Fitting a nanobody to an antitoxin-like protein

How can one binder cover a surface that is greasy in some places and charged in others? This site sets a largely hydrophobic loop beside helices bearing both acidic and basic side chains, and burying a charge without a partner is costly. The target is an antitoxin Xre/MbcA/ParS-like toxin-binding domain-containing protein from Gammaproteobacteria, possibly just one domain of it.

Target sequence: MATLKIGSPPAHGYELPSSWAEAFCTTVDHIARFVDLPSQSLKRKDRIMNVKVQTRLIEVHALLRRVRPWFNSDQAAWAWYIGEPLVAFGRLTPAEIIKIHHEKGIEALNDWITERELGGFQ

Starting nanobody sequence: EVQLQASGGGLVQAGGSLRLSCAASRSISSFLAMGWYRQAPGKQRELVASILRSGTAFYPDSVKGRFAISRDNAENTVYLQMNSLKPEDTAVYYCNTVTGSNVEFWGQGTQVTVSS

The two are predicted to dock like this:
């Protein structure tokens, strides 16, 4: 089974939740929770291919790809996504921002990443 | 150190508007973000608006569409325009700033009271 590698195209041409769970040493239920999708939508092959499911997974993968160079591993980037409180957003984690604000949360996170990249010189 | 001075609070009837100001002791153009929080008695302090150096703003759903954050770099001031105020907006409002190292600085609060 091909394991997810952040920044690489998915092995099957679509995002596969079990490949994410393997890469991050976790469960599909955990992946569903932190990408804000119903667990049932990630456990059936016909549901995994749903446009809404794939769009959310692609959006989160793109965020992870952007921050990946900040970390030594894919797992550390995932840990940041699910658990790092972002002070600029009232200490919400990236996953919580997306859960609460959906598309606007993703937009805000991408802008925040850009600001950090520009300010990385201190 | 950064000193932040929040002002503009007061008593207003439901449906009314207020504009809060937060003046900084240093140039605000160098901060990663600035924000407004509120705390009602017995509740946790919560974010109501933040604005990045780029001008991009973020709002929780409870105030989205009613509150607007803006900044004036020439005046070293951040504003919170609050419209369509509700009694549940009653709280002490605080401003803060965040550096590129994710260090926060906080201002003193200003009381906003919305009567029904």
């Amino acid at each position: 089974m091909a394991t997810l590698k952040i920044g690489s195209p998915p092995a099957h041409g679509y995002e596969l939740p079990s490949s994410w769970a393997e890469a991050f040493c976790t469960t599909v239920d955990h992946i569903a929770r932190f990408v804000d999708l119903p667990s049932q939508s990630l456990k059936r092959k016909d549901r995994i291919m749903n446009v809404k499911v794939q769009t959310r997974l692609i959006e989160v993968h793109a965020l992870l790809r952007r921050v990946r160079p900040w970390f030594n591993s894919d797992q550390a980037a995932w840990a940041w996504y699910i658990g790092e409180p972002l002070v600029a957003f009232g200490r919400l984690t990236p996953a919580e921002i997306i859960k609460i604000h959906h598309e606007k949360g993703i937009e805000a996170l991408n802008d925040w990443i850009t600001e950090r990249e520009l300010g990385g010189f201190q | 150190e950064v000193q932040l001075q929040a002002s503009g609070g007061g008593l207003v009837q439901a449906g009314g508007s207020l504009r809060l100001s937060c003046a900084a002791s240093r140039s605000i153009s160098s901060f990663l973000a600035m924000g407004w929080y509120r705390q009602a008695p017995g509740k946790q302090r919560e974010l109501v608006a933040s604005i990045l150096r780029s001008g991009t703003a973020f709002y929780p759903d409870s105030v989205k569409g009613r509150f607007a954050i803006s900044r004036d770099n020439a005046e070293n001031t951040v504003y919170l325009q609050m419209n369509s105020l509700k009694p549940e907006d009653t709280a002490v409002y605080y401003c803060n700033t965040v550096t590129g190292s994710n260090v926060e600085f906080w201002g003193q609060g200003t009381q906003v009271t919305v009567s029904s």

Residues are numbered sequentially along each chain, not by an antibody scheme. Every structure and outcome here comes from computation, with no affinity measured. Each trial changes the best design so far and is compared with it, beginning with the starting nanobody.

Q: What happens with Leu32→Phe in the binder's CDR1?

A: The change is predicted to weaken binding. Leu32 rests against the target's Glu115 and Arg116, whereas the phenylalanine variant cannot be placed with confidence. A rigid ring may fit poorly against this helix, though no reliable structure shows it.

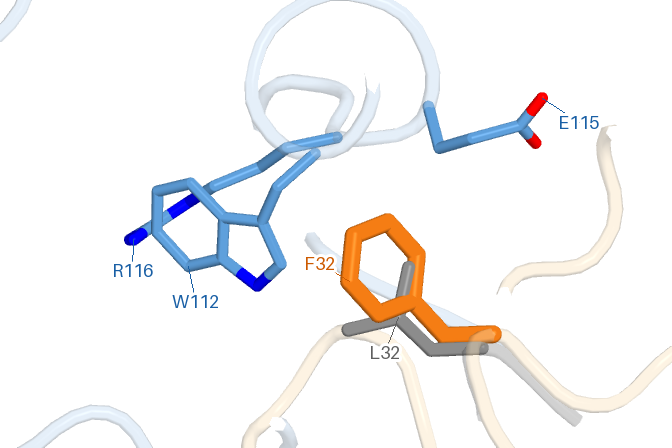
Leu32→Phe near the target's Trp112, Glu115 and Arg116, with the old side chain gray, the new one orange and target residues blue. Dashes in these pictures mark polar contacts in a single prediction; the text counts only contacts that most of the models share.

Q: How does Thr56→Ser in CDR2 fare?

A: Predicted binding is reduced. Thr56 both hydrogen-bonds to the target's Asp111 and packs against it, and the variant has no dependable binding position. Serine keeps the hydroxyl but lacks the methyl group, which suggests that threonine's shape matters too.

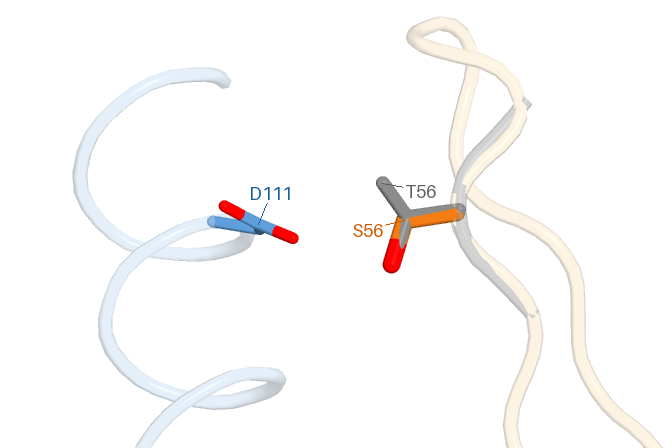
Thr56→Ser beside the target's Asp111, with the variant laid onto the earlier design's pose.

Q: What does Val98→Leu do in CDR3?

A: It is predicted to diminish binding. Val98 makes a hydrophobic contact with Val87 in the target's loop, but with leucine the model is unsure how the proteins meet. Both side chains are greasy, so leucine's extra length or different branching is the likely difficulty.

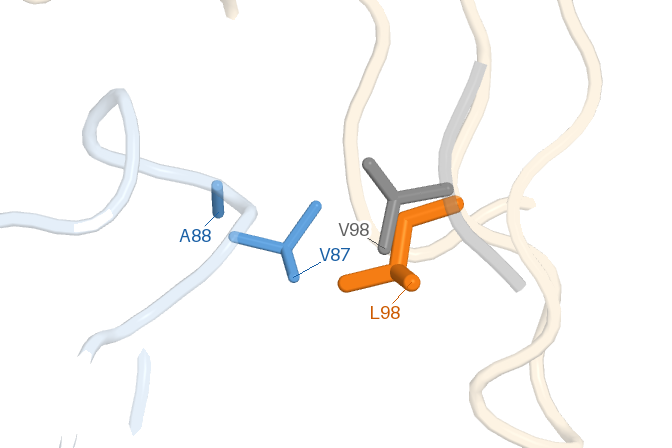
Val98→Leu near the target's Val87 and Ala88.

Q: And Ala33→Thr in CDR1?

A: This is predicted to weaken binding. The methyl group of Ala33 lies against the target's Ala88, and the threonine variant yields no trustworthy complex. Such a close, nonpolar contact may not accommodate a branched side chain with a hydroxyl.

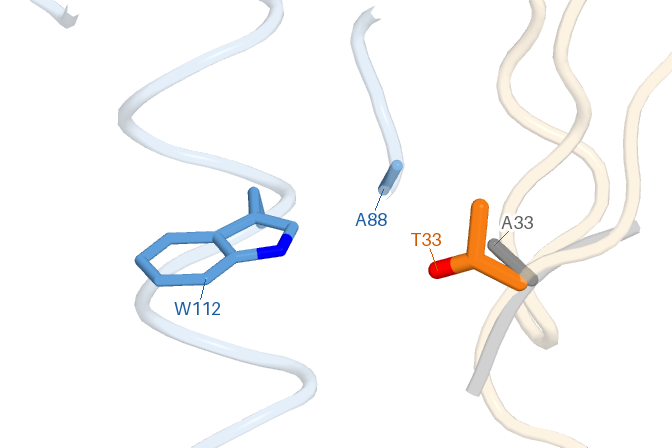
Ala33→Thr near the target's Ala88 and Trp112, with the variant laid onto the earlier design's pose.

Q: What follows from Ser50→Met in CDR2?

A: Predicted binding is reduced. Ser50 hydrogen-bonds to the backbone of the target's Ala88, while the variant's placement is uncertain. Methionine is longer and has no hydroxyl to make that bond, and either difference could matter.

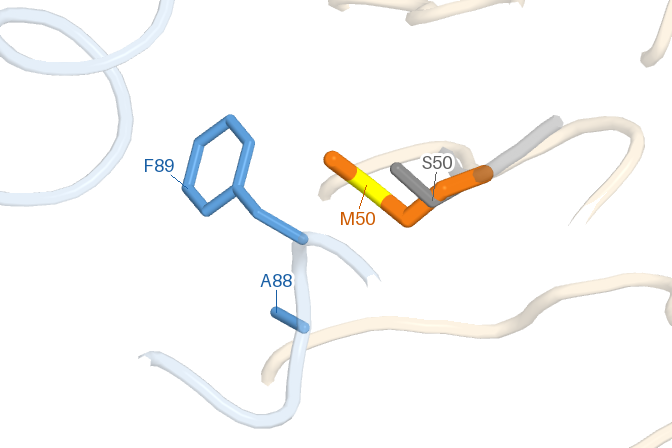
Ser50→Met near the target's Ala88 and Phe89.

Q: What is the effect of Phe58→Asn in CDR2?

A: Predicted binding is essentially unchanged, and Phe58 stays. The phenylalanine packs against the target's Phe89 and His101, but the variant docks differently, with Asn58 touching the target's Met49. The tie is therefore between two arrangements and does not show that asparagine suits the original spot.

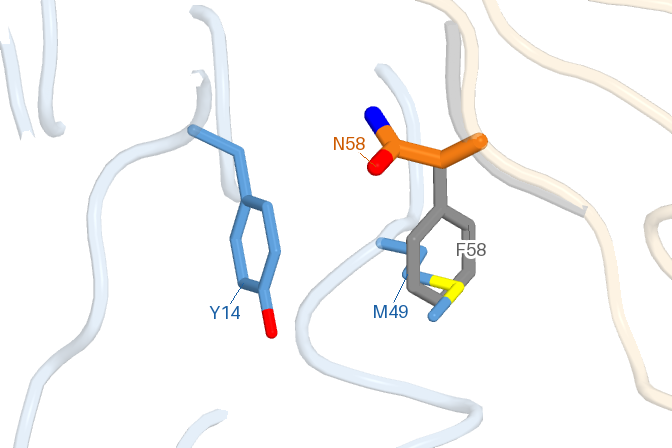
Phe58→Asn near the target's Tyr14 and Met49, with the old binder laid onto the new pose.

Q: What about Ser50→Tyr?

A: The change is predicted to diminish binding. No convincing complex emerges to replace the one in which Ser50 bonds to the target's Ala88 backbone. Tyrosine has a hydroxyl, but at the far end of a large ring. Together with methionine, it suggests that this position needs a short side chain.

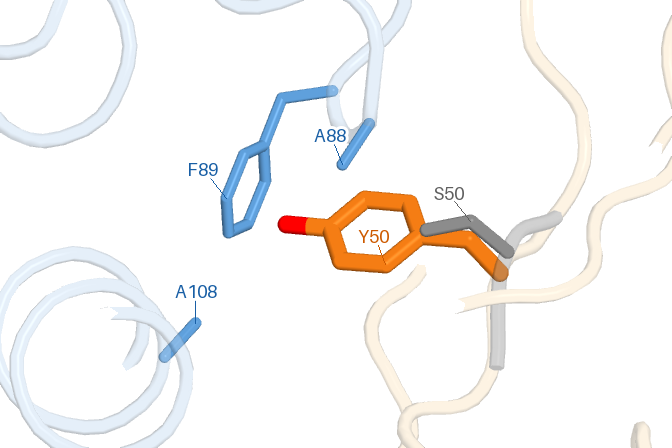
Ser50→Tyr near the target's Ala88, Phe89 and Ala108.

Q: How does Leu32→Asp turn out?

A: Predicted binding is reduced. Leucine lies against the target's Glu115 and Arg116, and the aspartate variant has no reliable placement. An acid might pair with the arginine, but could also repel the glutamate. Since phenylalanine also fares worse, the spot seems to prefer a moderately sized aliphatic group.

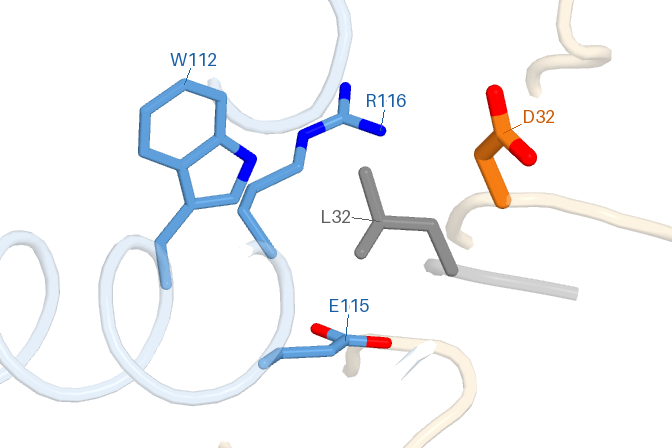
Leu32→Asp near the target's Trp112, Glu115 and Arg116.

Q: What comes of Phe58→Leu?

A: It is predicted to boost binding greatly, and is carried forward. Leu58 keeps the contacts with the target's Phe89 and His101 and adds Lys104 and Ala108. A compact hydrophobic side chain may settle between loop and helix better than a flat ring.

The neighbors adjust too. The binder's Leu52 now meets the target's Phe89 and Ala108, and its Ser54 hydrogen-bonds to the target's Asp111 while giving up a backbone bond to Glu115. The binder's Leu32 and Thr56 stop packing against the target's Arg116 and Asp111, respectively.

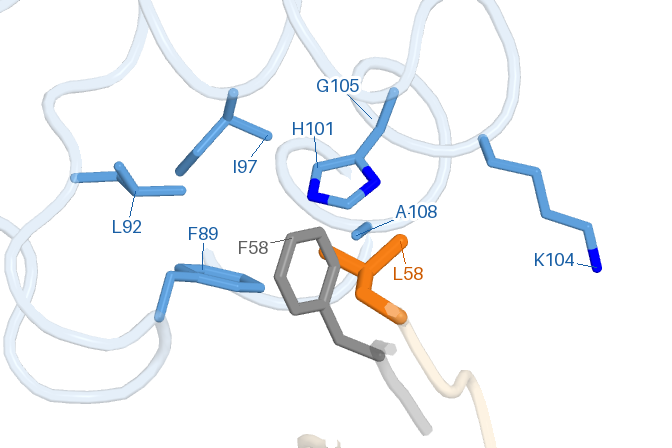
Phe58→Leu among the target's Phe89, Leu92, Ile97, His101, Lys104, Gly105 and Ala108.

Q: What does Asn102→Asp do in CDR3?

A: Predicted binding is improved, and Asp102 joins Leu58 in the best design so far. Asn102 only grazes the target's Val87, whereas aspartate packs against it and forms a salt bridge with the target's Arg116. The binder's Val98 also gains contact with the target's Ala88. The two side chains are nearly the same size, so the new charge is the probable cause.

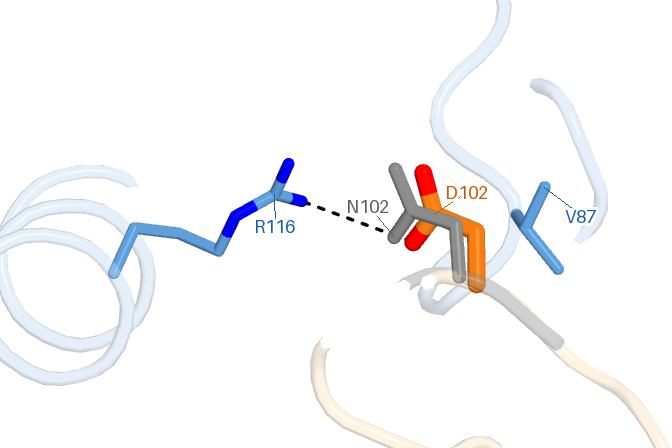
Asn102→Asp near the target's Val87 and Arg116.

Q: How does Thr56→Gln fare?

A: It is predicted to weaken binding. Thr56 now sits against the target's Glu107 and Ala108 and hydrogen-bonds to Asp111. Glutamine keeps the Ala108 contact but bonds to Glu107 instead. Along with serine, this suggests that the site favors threonine's combination of a short-reaching hydroxyl and a methyl group.

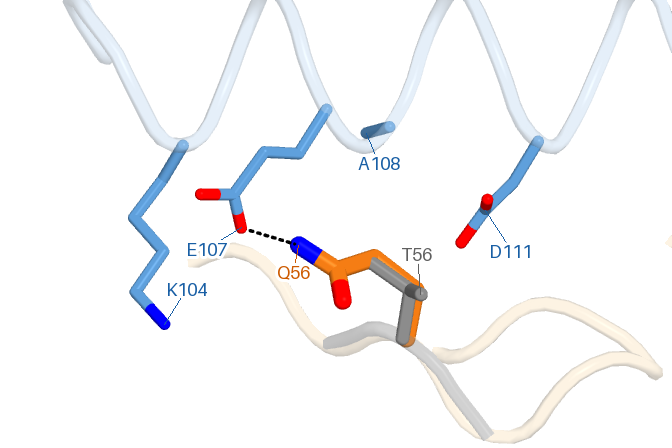
Thr56→Gln near the target's Lys104, Glu107, Ala108 and Asp111.

Q: What happens with Phe31→Leu in CDR1?

A: Predicted binding stays about level, and the change is not kept. Neither side chain touches the target consistently, which probably explains why the swap matters so little.

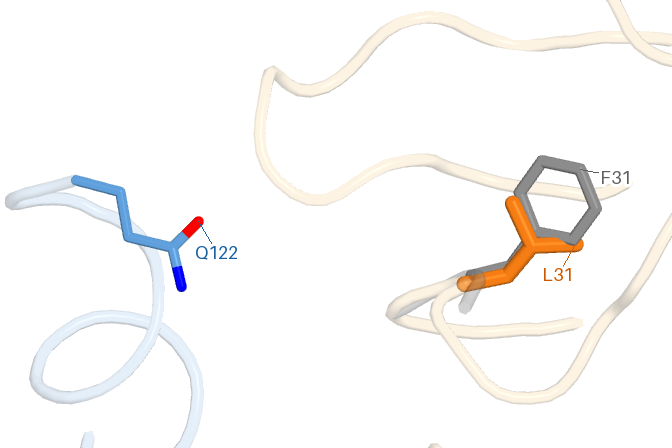
Phe31→Leu, shown with the target's Gln122.

Q: And Ser30→Thr, next door in CDR1?

A: Predicted binding is effectively unchanged, so Ser30 remains. Serine and threonine alike only brush Phe121 and Gln122 at the end of the target chain. The added methyl group apparently finds little to bury.

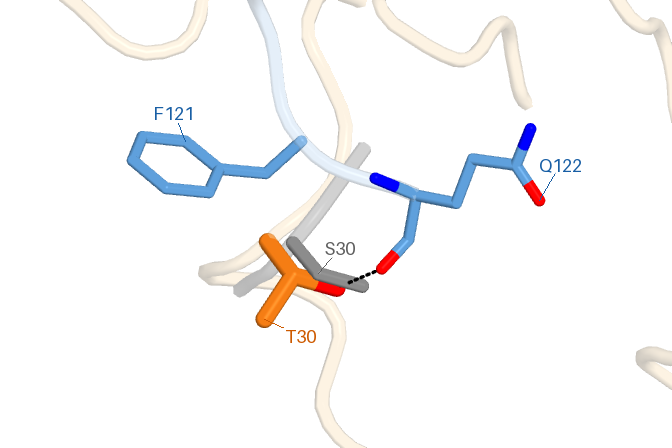
Ser30→Thr near the target's Phe121 and Gln122.

Q: What is the effect of Leu58→Tyr?

A: Predicted binding is sharply reduced. Tyrosine still touches the target's Phe89 and His101, and even hydrogen-bonds to His101, but loses leucine's contacts with Lys104 and Ala108. Elsewhere, the binder's Leu32 shifts from the target's Glu115 to Arg116. The binder's Ala33 and Tyr37 lose their packing on the target's Ala88 and Gly90, while its Leu47 gains Gly90 and its Arg53 bonds to the target's Glu115 backbone. As with phenylalanine, a ring here seems to seat the binder less well, and the added hydrogen bonds do not compensate.

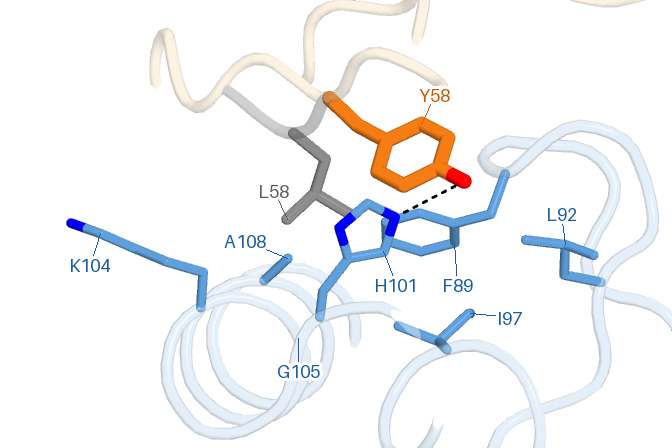
Leu58→Tyr among the target's Phe89, Leu92, Ile97, His101, Lys104, Gly105 and Ala108.

Q: What follows from Tyr59→Arg in CDR2?

A: The change is predicted to diminish binding. Both residues hydrogen-bond through their backbone to the target's His101, so the contacts do not explain the difference.

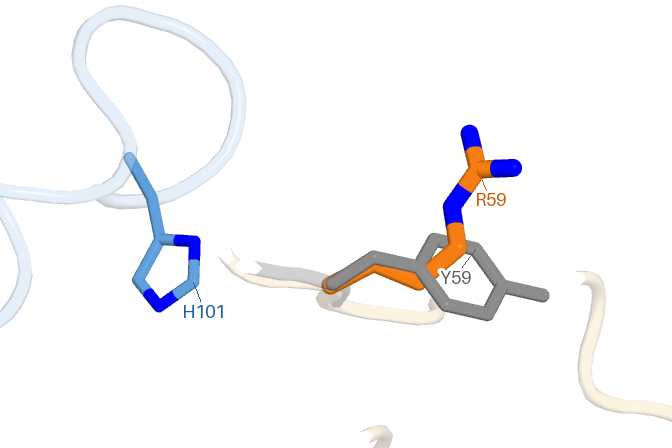
Tyr59→Arg near the target's His101.

Q: How does Thr99→Val in CDR3 turn out?

A: It is predicted to weaken binding. Thr99 lies against the target's Gln122, while valine has no lasting contact. The binder's Val98 also loses touch with the target's Ala88, and its Asp102 loses the salt bridge to the target's Arg116. Valine has nearly threonine's shape, so the hydroxyl may help hold CDR3 in position.

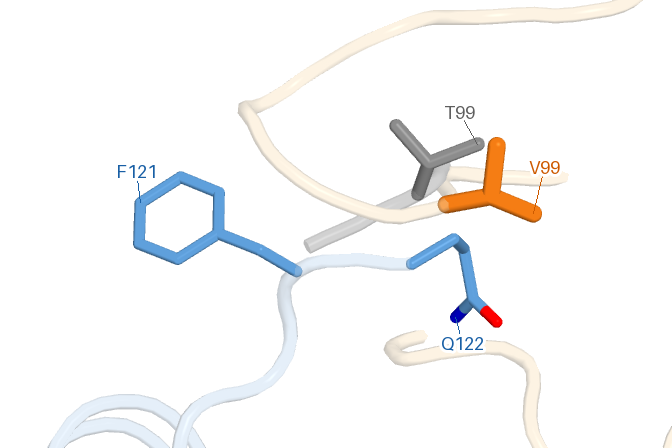
Thr99→Val near the target's Phe121 and Gln122.

Q: What does Gly100→Leu do in CDR3?

A: It is predicted to strengthen binding, and is kept. Gly100 makes a backbone-to-backbone hydrogen bond with the target's Phe121. The backbone of Leu100 bonds to the target's Arg116 instead, and the residue packs against Arg116 and Gly119. The binder's Ser54 also regains its backbone bond to the target's Glu115. Leucine probably covers helix surface that glycine, lacking a side chain, leaves bare.

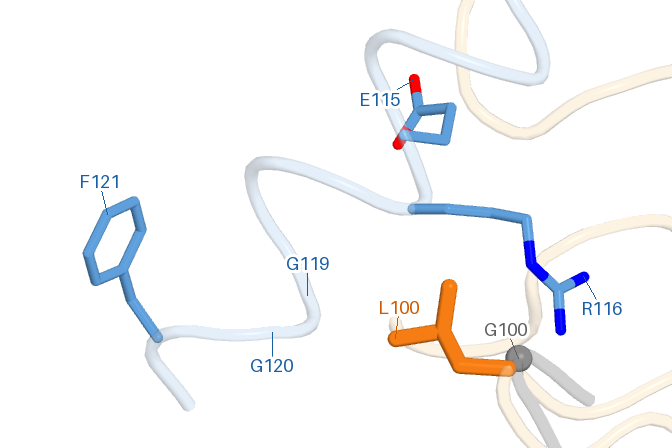
Gly100→Leu near the target's Glu115, Arg116, Gly119, Gly120 and Phe121.

The best design overall combines Phe58→Leu, Asn102→Asp and Gly100→Leu. Its predicted binding is greatly improved over the start, although the modelled interface is only moderately confident.

Final nanobody sequence: EVQLQASGGGLVQAGGSLRLSCAASRSISSFLAMGWYRQAPGKQRELVASILRSGTALYPDSVKGRFAISRDNAENTVYLQMNSLKPEDTAVYYCNTVTLSDVEFWGQGTQVTVSS

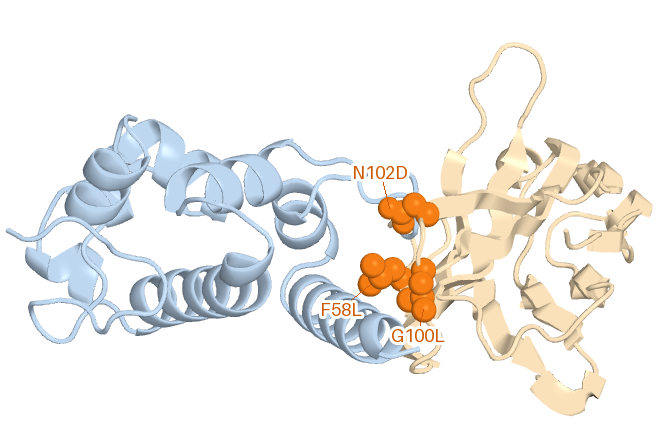
The whole final complex, with the target pale blue, the binder pale orange and side chains that differ from the start as orange spheres.

Q: What does this target want from a binder?

A: The predictions favor close-fitting, modestly sized side chains around the target's loop from Val87 to Gly90. The binder supplies Ala33 and Val98 for packing and Ser50 for a backbone hydrogen bond, with framework residues Tyr37 and Leu47 alongside. Against the target's helices, the binder's leucines at 32, 52, 58 and 100 provide hydrophobic cover, and leucine in place of a ring at 58 brings the largest predicted gain.

The target's charges are met by matching partners. Its Asp111 takes hydrogen bonds from the binder's Ser54 and Thr56, while its Glu115, Arg116 and Arg91 pair with the binder's Arg53, Asp102 and Glu104, respectively. Of the binder residues named here, those at 37, 47, 52, 53, 54 and 104 are never varied, so their roles rest on modelled contacts alone.

On the binder, the predictions favor keeping Thr56, Tyr59 and Thr99, and seem indifferent to the conservative swaps at 30 and 31. They argue against extra bulk at 33, 50 and 98, a ring or an acid at 32, and an aromatic side chain at 58.